# Designing a minibinder for a Eubacteriales acyl-CoA thioesterase

The target is an acyl-CoA thioesterase from Eubacteriales.

Target sequence: METINERDMAFSRIESSVRMQPVHGNPQGTVHGGELIKFMEDTAGIAAMKHAGGNVVAARVDELVFHKPINIGSIVTFIAQVAYAGSTSMQVILTVVVHDLNNFEKSETALTAFFTMVHLDNNGRPKKIPTLKFNTDIESELYALGEKKYNENKNKPNTY

Starting binder: MKRKGFSFQMFKDGDKVFMFITKNELKRILELADDEDEELKKLLEKYISEMSEDNEPVTVALKEKFADKIEKIVS

A model of the two together, with the target as the first chain:
């Protein structure tokens, strides 16, 4: 079987919807930020696995700013897509939206963040990933944003 | 804070801004855009033409100058 050398940006797009349950929250009826981060990382990981064709780990996540609380009982959708691919790592853009319970198509973006994901071989070592193909101006601008994010993170002093 | 009919938020990252937005929302922004702002209108028309579904949002990244104009339109 030949190795996949290239994948379309659209291929990695993944969407996961969750109805927030009491177990996800506190007695005041809002969802714990830690639960949201867990869903976000899981969804971003799946997008990265689709692009890479195998196992990935989260190496970095952007600083997260939660603009407003999410209520228990809300329907929340997590959308992830690989925006940039380096040699073994990916910048995954993750968006969290909260749906109107009376009109599902009405939604409000609660949070967007970049995750850095790294593809691993069976020995836990970084492994080469397919290059990222994009065909539209929308995709080109998203790639440029992901590339900028990758370069900024590479140049930062790192305590990891 | 946004006009009725807009549910997206903008997130700034350096000189770029991104948002999760539908084709219908972009069309609405195009309708409200200053008729003489040809640069913004051309960008919006291009992005609209690249989207196939009216209500399936996609992640869009924009240069800050366009995002600032859109923010004023939807405020």

Every structure here is predicted, and each binding outcome is computed from the modelled interface rather than measured.

## 1. What does changing glutamate 56 to glutamine do?

The binder's loop residue Glu56 forms a salt bridge with target Arg13 but lies near target Glu15. The change is expected to help, and this candidate becomes the baseline. Gln56 rests against Arg13, while binder Lys46 gains a salt bridge to target Asp137. Relief of repulsion from Glu15 may contribute.

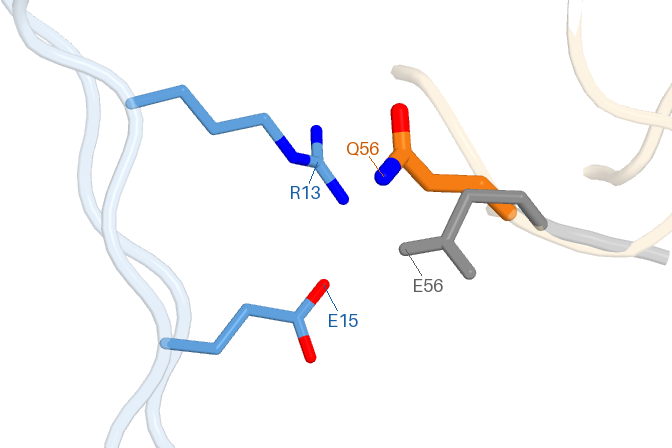
Glutamate 56 (gray) to glutamine (orange), with target Arg13 and Glu15 in blue. The close-ups each come from a single predicted structure, whose polar contacts are dashed; the text counts only contacts that most of the models share.

## 2. How does serine 7 to alanine fare?

Ser7, in a binder loop, hydrogen-bonds to the backbone of target Ser107. The candidate is expected to be a weaker binder, so serine stays. Ala7 only grazes target Glu105 and Ser107, and its inability to form a side-chain hydrogen bond is the likely cost.

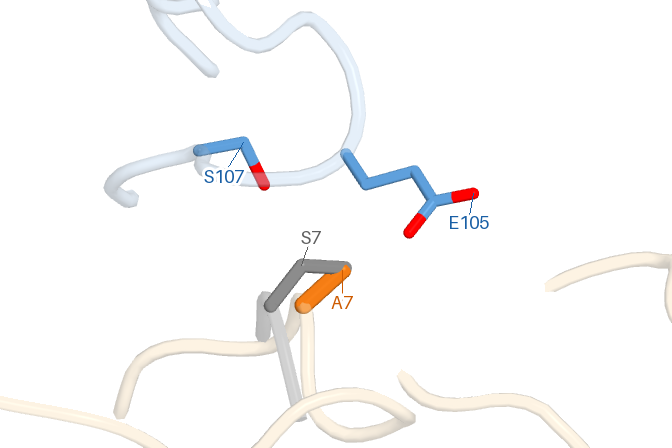
Serine 7 to alanine near target Glu105 and Ser107, with the old binder overlaid on the new pose.

## 3. What follows from glutamate 50 to methionine?

From the binder's second helix, Glu50 touches target Thr136, Asp137 and Ile138, hydrogen-bonding to the backbone at Asp137 and Ile138. Methionine is expected to hurt badly and is dropped. No reliable pose emerges, so its contacts are unknown. Glutamate probably caps the exposed backbone NH groups at the start of a target helix, a job methionine is poorly suited to.

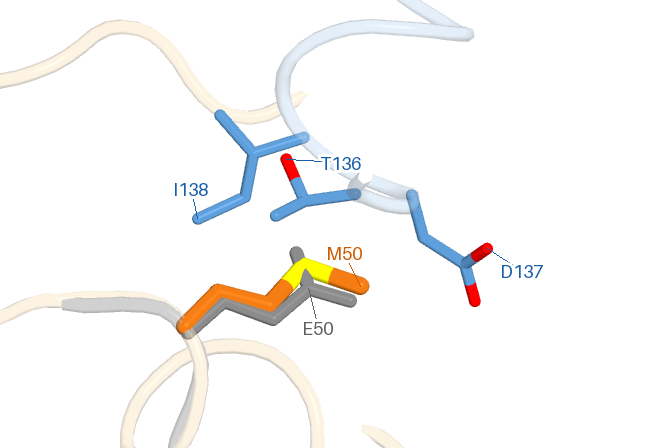
Glutamate 50 to methionine, overlaid on the earlier pose beside target Thr136, Asp137 and Ile138.

## 4. What about serine 7 to asparagine?

The baseline's Ser7 still bonds to the backbone of target Ser107. With asparagine, the candidate is expected to be a stronger binder and is carried forward. Asn7 hydrogen-bonds to the backbone of target Glu105 and touches Lys106. Taken with the alanine result, this suggests that the site favors a polar group able to reach the target's backbone.

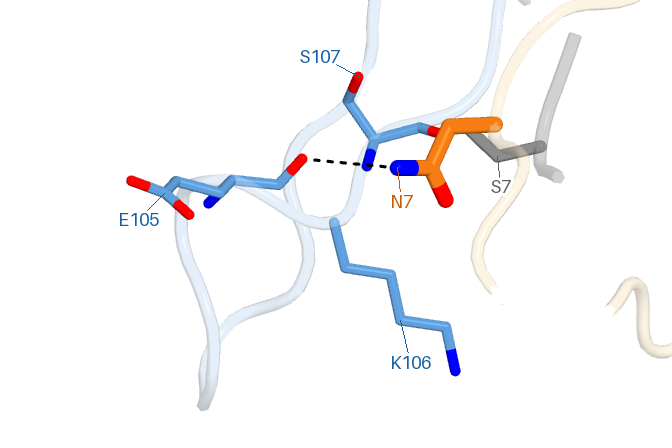
Serine 7 to asparagine, with target Glu105, Lys106 and Ser107.

## 5. What is the effect of alanine 61 to valine?

Ala61, on the binder's third strand, contacts target Glu141. Valine is expected to help and joins the baseline. It reaches Leu145 as well as Glu141, plausibly filling space beside the target helix. Contacts shift elsewhere too: binder Phe18 gains target Ile93 and Thr112, while binder Asn7 loses its hydrogen bond.

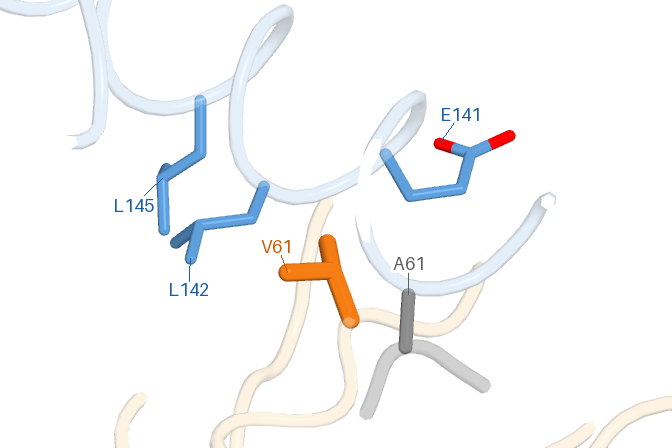
Alanine 61 to valine, with target Glu141, Leu142 and Leu145.

## 6. What happens on returning glutamine 56 to glutamate?

Binder Gln56 lies against target Arg13. The reversal is expected to make little difference, and glutamine remains. Glu56 restores the salt bridge with Arg13 to no evident benefit. No close approach to target Glu15 appears this time, which may be why glutamate now costs nothing.

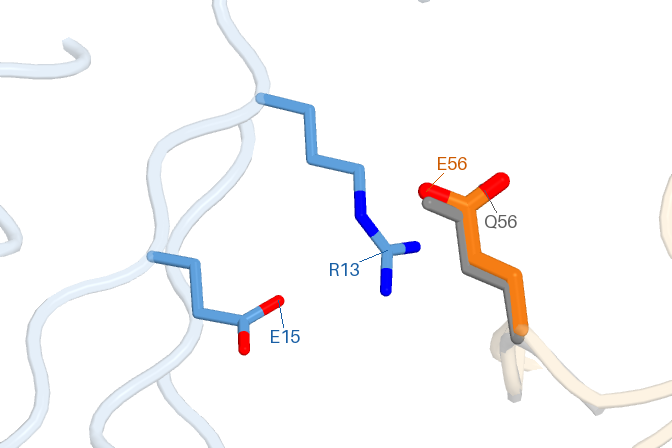
Glutamine 56 to glutamate, with target Arg13 and Glu15.

## 7. How does proline 57 to glutamine turn out?

The backbone of Pro57, in a binder loop, hydrogen-bonds to target Arg13. This candidate is expected to be a much weaker binder and is set aside. Gln57 keeps that bond and adds another to target Ser107, while binder Phe11 loses touch with target Thr112. These contacts do not explain so large a drop.

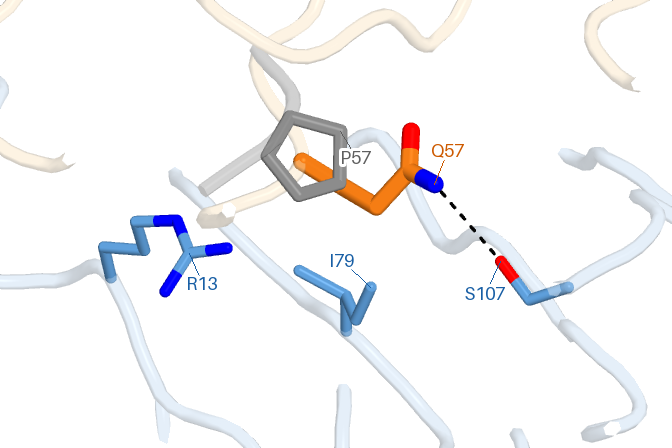
Proline 57 to glutamine, with target Arg13, Ile79 and Ser107.

## 8. What comes of glutamine 9 to phenylalanine?

The binder's loop residue Gln9 just brushes target Glu108 and Thr109. The change is expected to hurt and is not kept. Phe9 settles against target His67, as does binder Phe11. The ring may draw this edge of the binder into a less favorable arrangement.

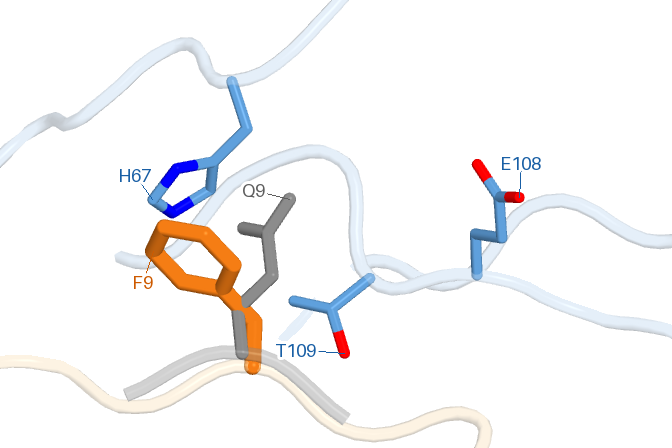
Glutamine 9 to phenylalanine, with target His67, Glu108 and Thr109.

## 9. What does phenylalanine 18 to leucine do?

On the binder's second strand, Phe18 meets target Ile93, Thr112 and Leu145. The leucine candidate is expected to be a stronger binder and becomes the baseline. Leu18 retains only Leu145, but binder Phe11 gains target Ala110 and Leu111. A smaller hydrophobic side chain may let the neighboring strand sit closer.

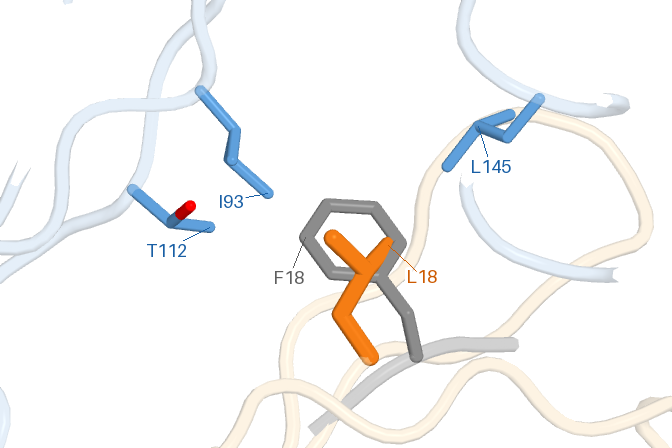
Phenylalanine 18 to leucine, with target Ile93, Thr112 and Leu145.

## 10. How does lysine 2 to asparagine fare?

Lys2, in the binder's opening loop, has no lasting contact with the target. Binding is expected to stay about the same, so lysine remains. Asn2 finds no steady partner either, which probably explains the result, although binder Lys16 loses its salt bridge to target Glu141.

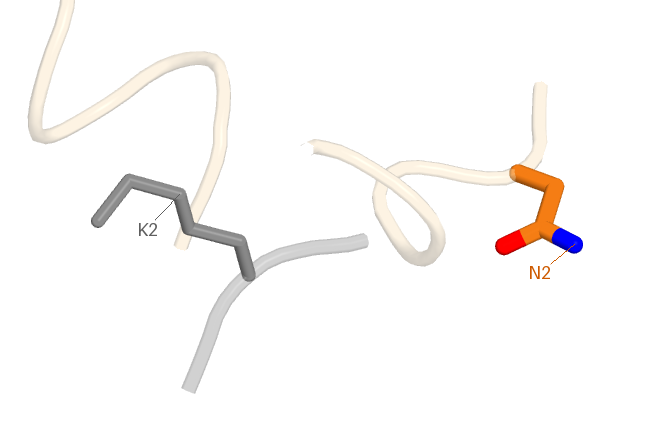
Lysine 2 to asparagine, with the old binder overlaid on the new pose and no target residue near enough to draw.

## 11. What about glutamine 9 to aspartate?

Binder Gln9 now leans on target Glu108 and Thr109. Aspartate is expected to neither help nor hurt, and the baseline stands. Asp9 only skims the same residues, suggesting that these contacts contribute little.

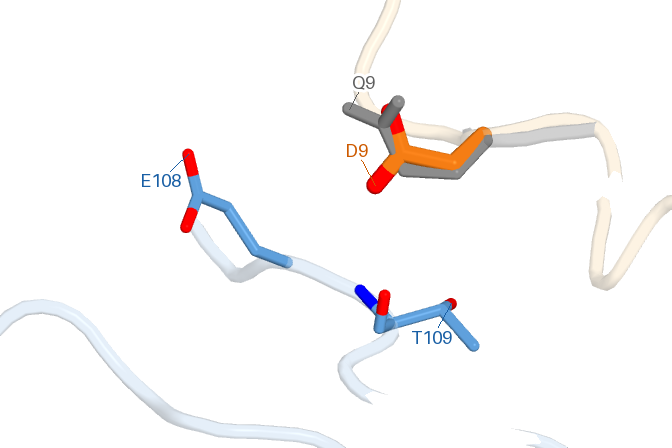
Glutamine 9 to aspartate, with target Glu108 and Thr109.

## 12. What do phenylalanine 20 to leucine, proline 57 to glutamine and threonine 59 to histidine do together?

In the binder, Phe20 on the second strand covers target Ile79, Thr95 and Val97, Pro57 bonds through its backbone to target Arg13, and Thr59 on the third strand touches target Ile93. The combination is expected to help, and all three changes are carried forward.

Leu20 keeps Ile79 and Thr95, while Gln57 keeps the backbone bond and reaches Ile79. His59 nestles among target Ile79, Ile93, Thr95 and Leu142 and hydrogen-bonds to Thr95. A smaller residue at 20 may make room for histidine, but no change can be credited individually. Since Gln57 alone is expected to hurt badly in an earlier baseline, its effect seems to depend on its surroundings.

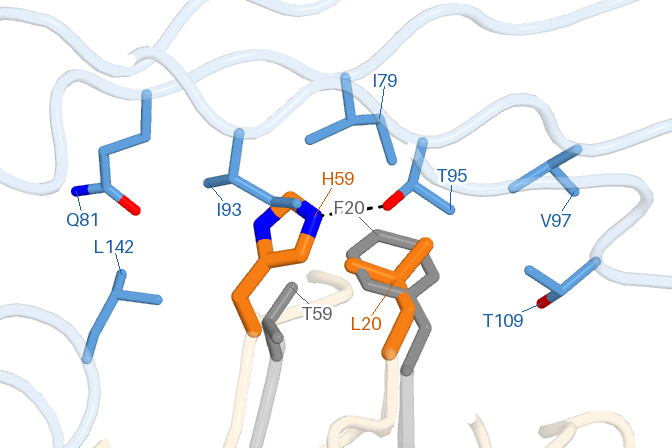
Threonine 59 to histidine and phenylalanine 20 to leucine, with target residues including Ile79, Ile93, Thr95, Val97 and Leu142.

## 13. What follows from leucine 20 to serine?

Binder Leu20 sits against Ile79 and Thr95 on the target's strands. Serine is expected to hurt, so leucine stays. Ser20 touches only Thr95 and is probably too small and polar to cover the hydrophobic Ile79.

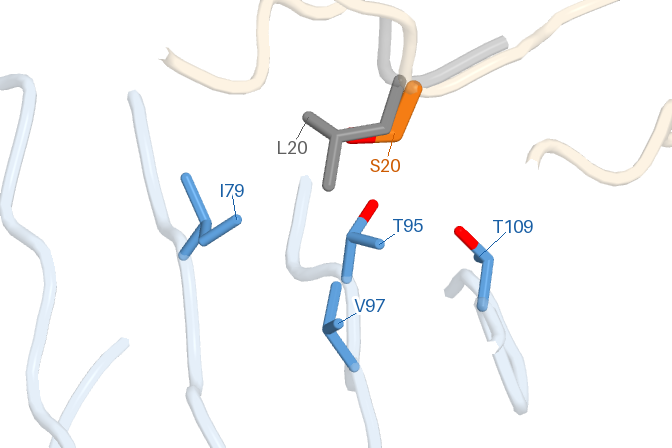
Leucine 20 to serine, with target Ile79, Thr95, Val97 and Thr109.

## 14. What is the effect of methionine 51 to proline?

Met51, just past the binder's second helix, contacts target Ile138. The candidate is expected to be a far weaker binder and is discarded. Pro51 touches target Thr136 instead, and binder Lys46 and Glu50 gain polar contacts. These apparently cannot make up for the lost hydrophobic contact, and proline may also strain the end of the helix.

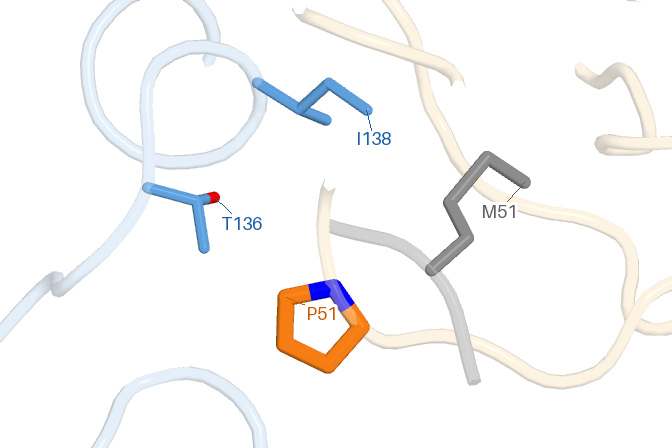
Methionine 51 to proline, with target Thr136 and Ile138.

## 15. How does glutamine 56 to arginine turn out?

Binder Gln56 still rests on target Arg13. Arginine is expected to leave binding much as it is and is not adopted. Arg56 keeps the contact despite bringing like charges together. With glutamate also tolerated in candidate 6, charge here seems to matter little in these later baselines.

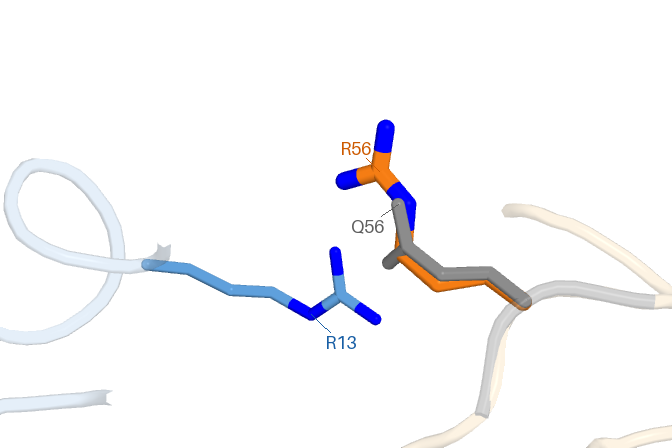
Glutamine 56 to arginine, beside target Arg13.

## 16. What comes of aspartate 13 to glutamate?

Asp13, on the binder's first strand, touches target Leu145, forms salt bridges with target Lys148 and Lys149, and lies near target Glu152. No real change in binding is expected, and aspartate stays. Glu13 keeps Leu145 and Lys149. Losing the Lys148 bridge may be offset by escaping the repulsion of Glu152.

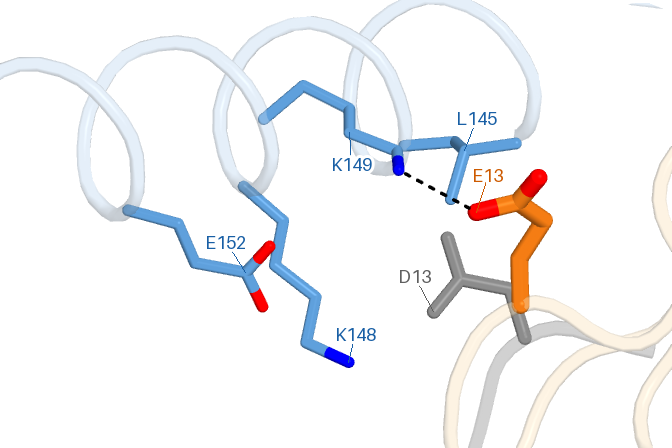
Aspartate 13 to glutamate, with target Leu145, Lys148, Lys149 and Glu152.

## 17. What does phenylalanine 11 to glutamine do?

Phe11, also on the binder's first strand, lies across target Thr109, Leu111 and Thr112. The candidate is expected to bind about as well as the baseline, which is retained. Gln11 hydrogen-bonds to the backbone of Thr112, perhaps compensating for the ring's lost packing.

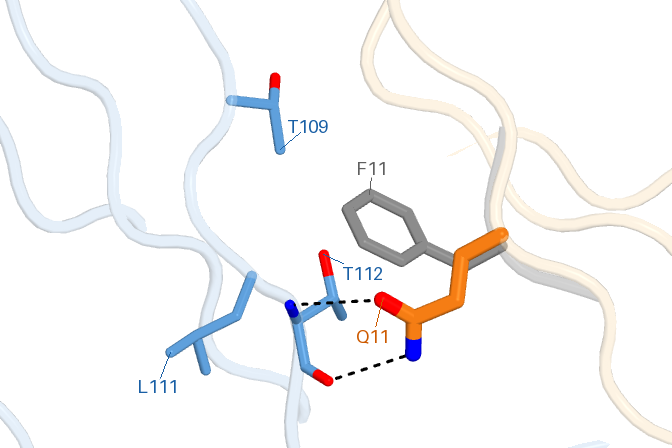
Phenylalanine 11 to glutamine, with target Thr109, Leu111 and Thr112.

## Which design comes out best?

Candidate 12 is the best overall. Its interface is confidently predicted, and it is expected to be a far stronger binder than the starting design. Its changed residues are Asn7, Leu18, Leu20, Gln56, Gln57, His59 and Val61.

Final binder: MKRKGFNFQMFKDGDKVLMLITKNELKRILELADDEDEELKKLLEKYISEMSEDNQQVHVVLKEKFADKIEKIVS

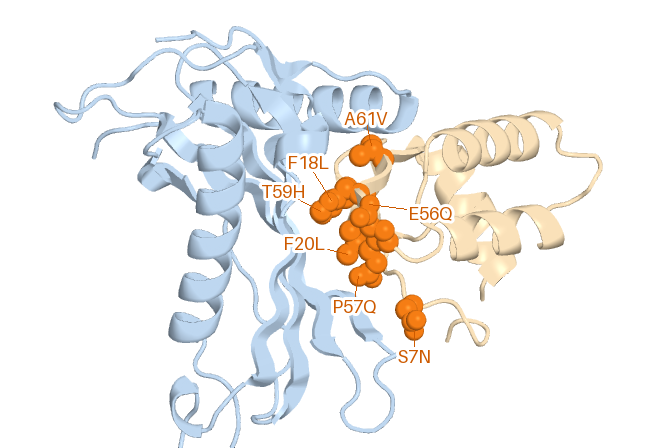
The final complex, with the target pale blue, the binder pale orange and side chains that differ from the start as orange spheres.

## What does this target want from a binder?

The predictions favor medium-sized hydrophobic side chains on the binder's strands. In the final model, Leu18 meets target Ile93, Thr112 and Leu145, Leu20 covers target Ile79 and Thr95, and Val61 fits against target Glu141, Leu142 and Leu145. Binder His59 spans the target's strands and helix, though it is supported only in combination with Leu20 and Gln57.

Around this core, they favor binder Glu50 bonding to the backbone of target Asp137 and Ile138, with hydrophobic Met51 beside it, and binder Asn7 reaching the backbone of target Glu105. Binder positions 2, 11, 13 and 56 appear more forgiving, and an extra salt bridge need not improve predicted binding.

They disfavor methionine at binder position 50 and proline at 51 especially strongly, as they do glutamine at 57 introduced alone. Alanine at 7, phenylalanine at 9 and serine at 20 are also expected to hurt.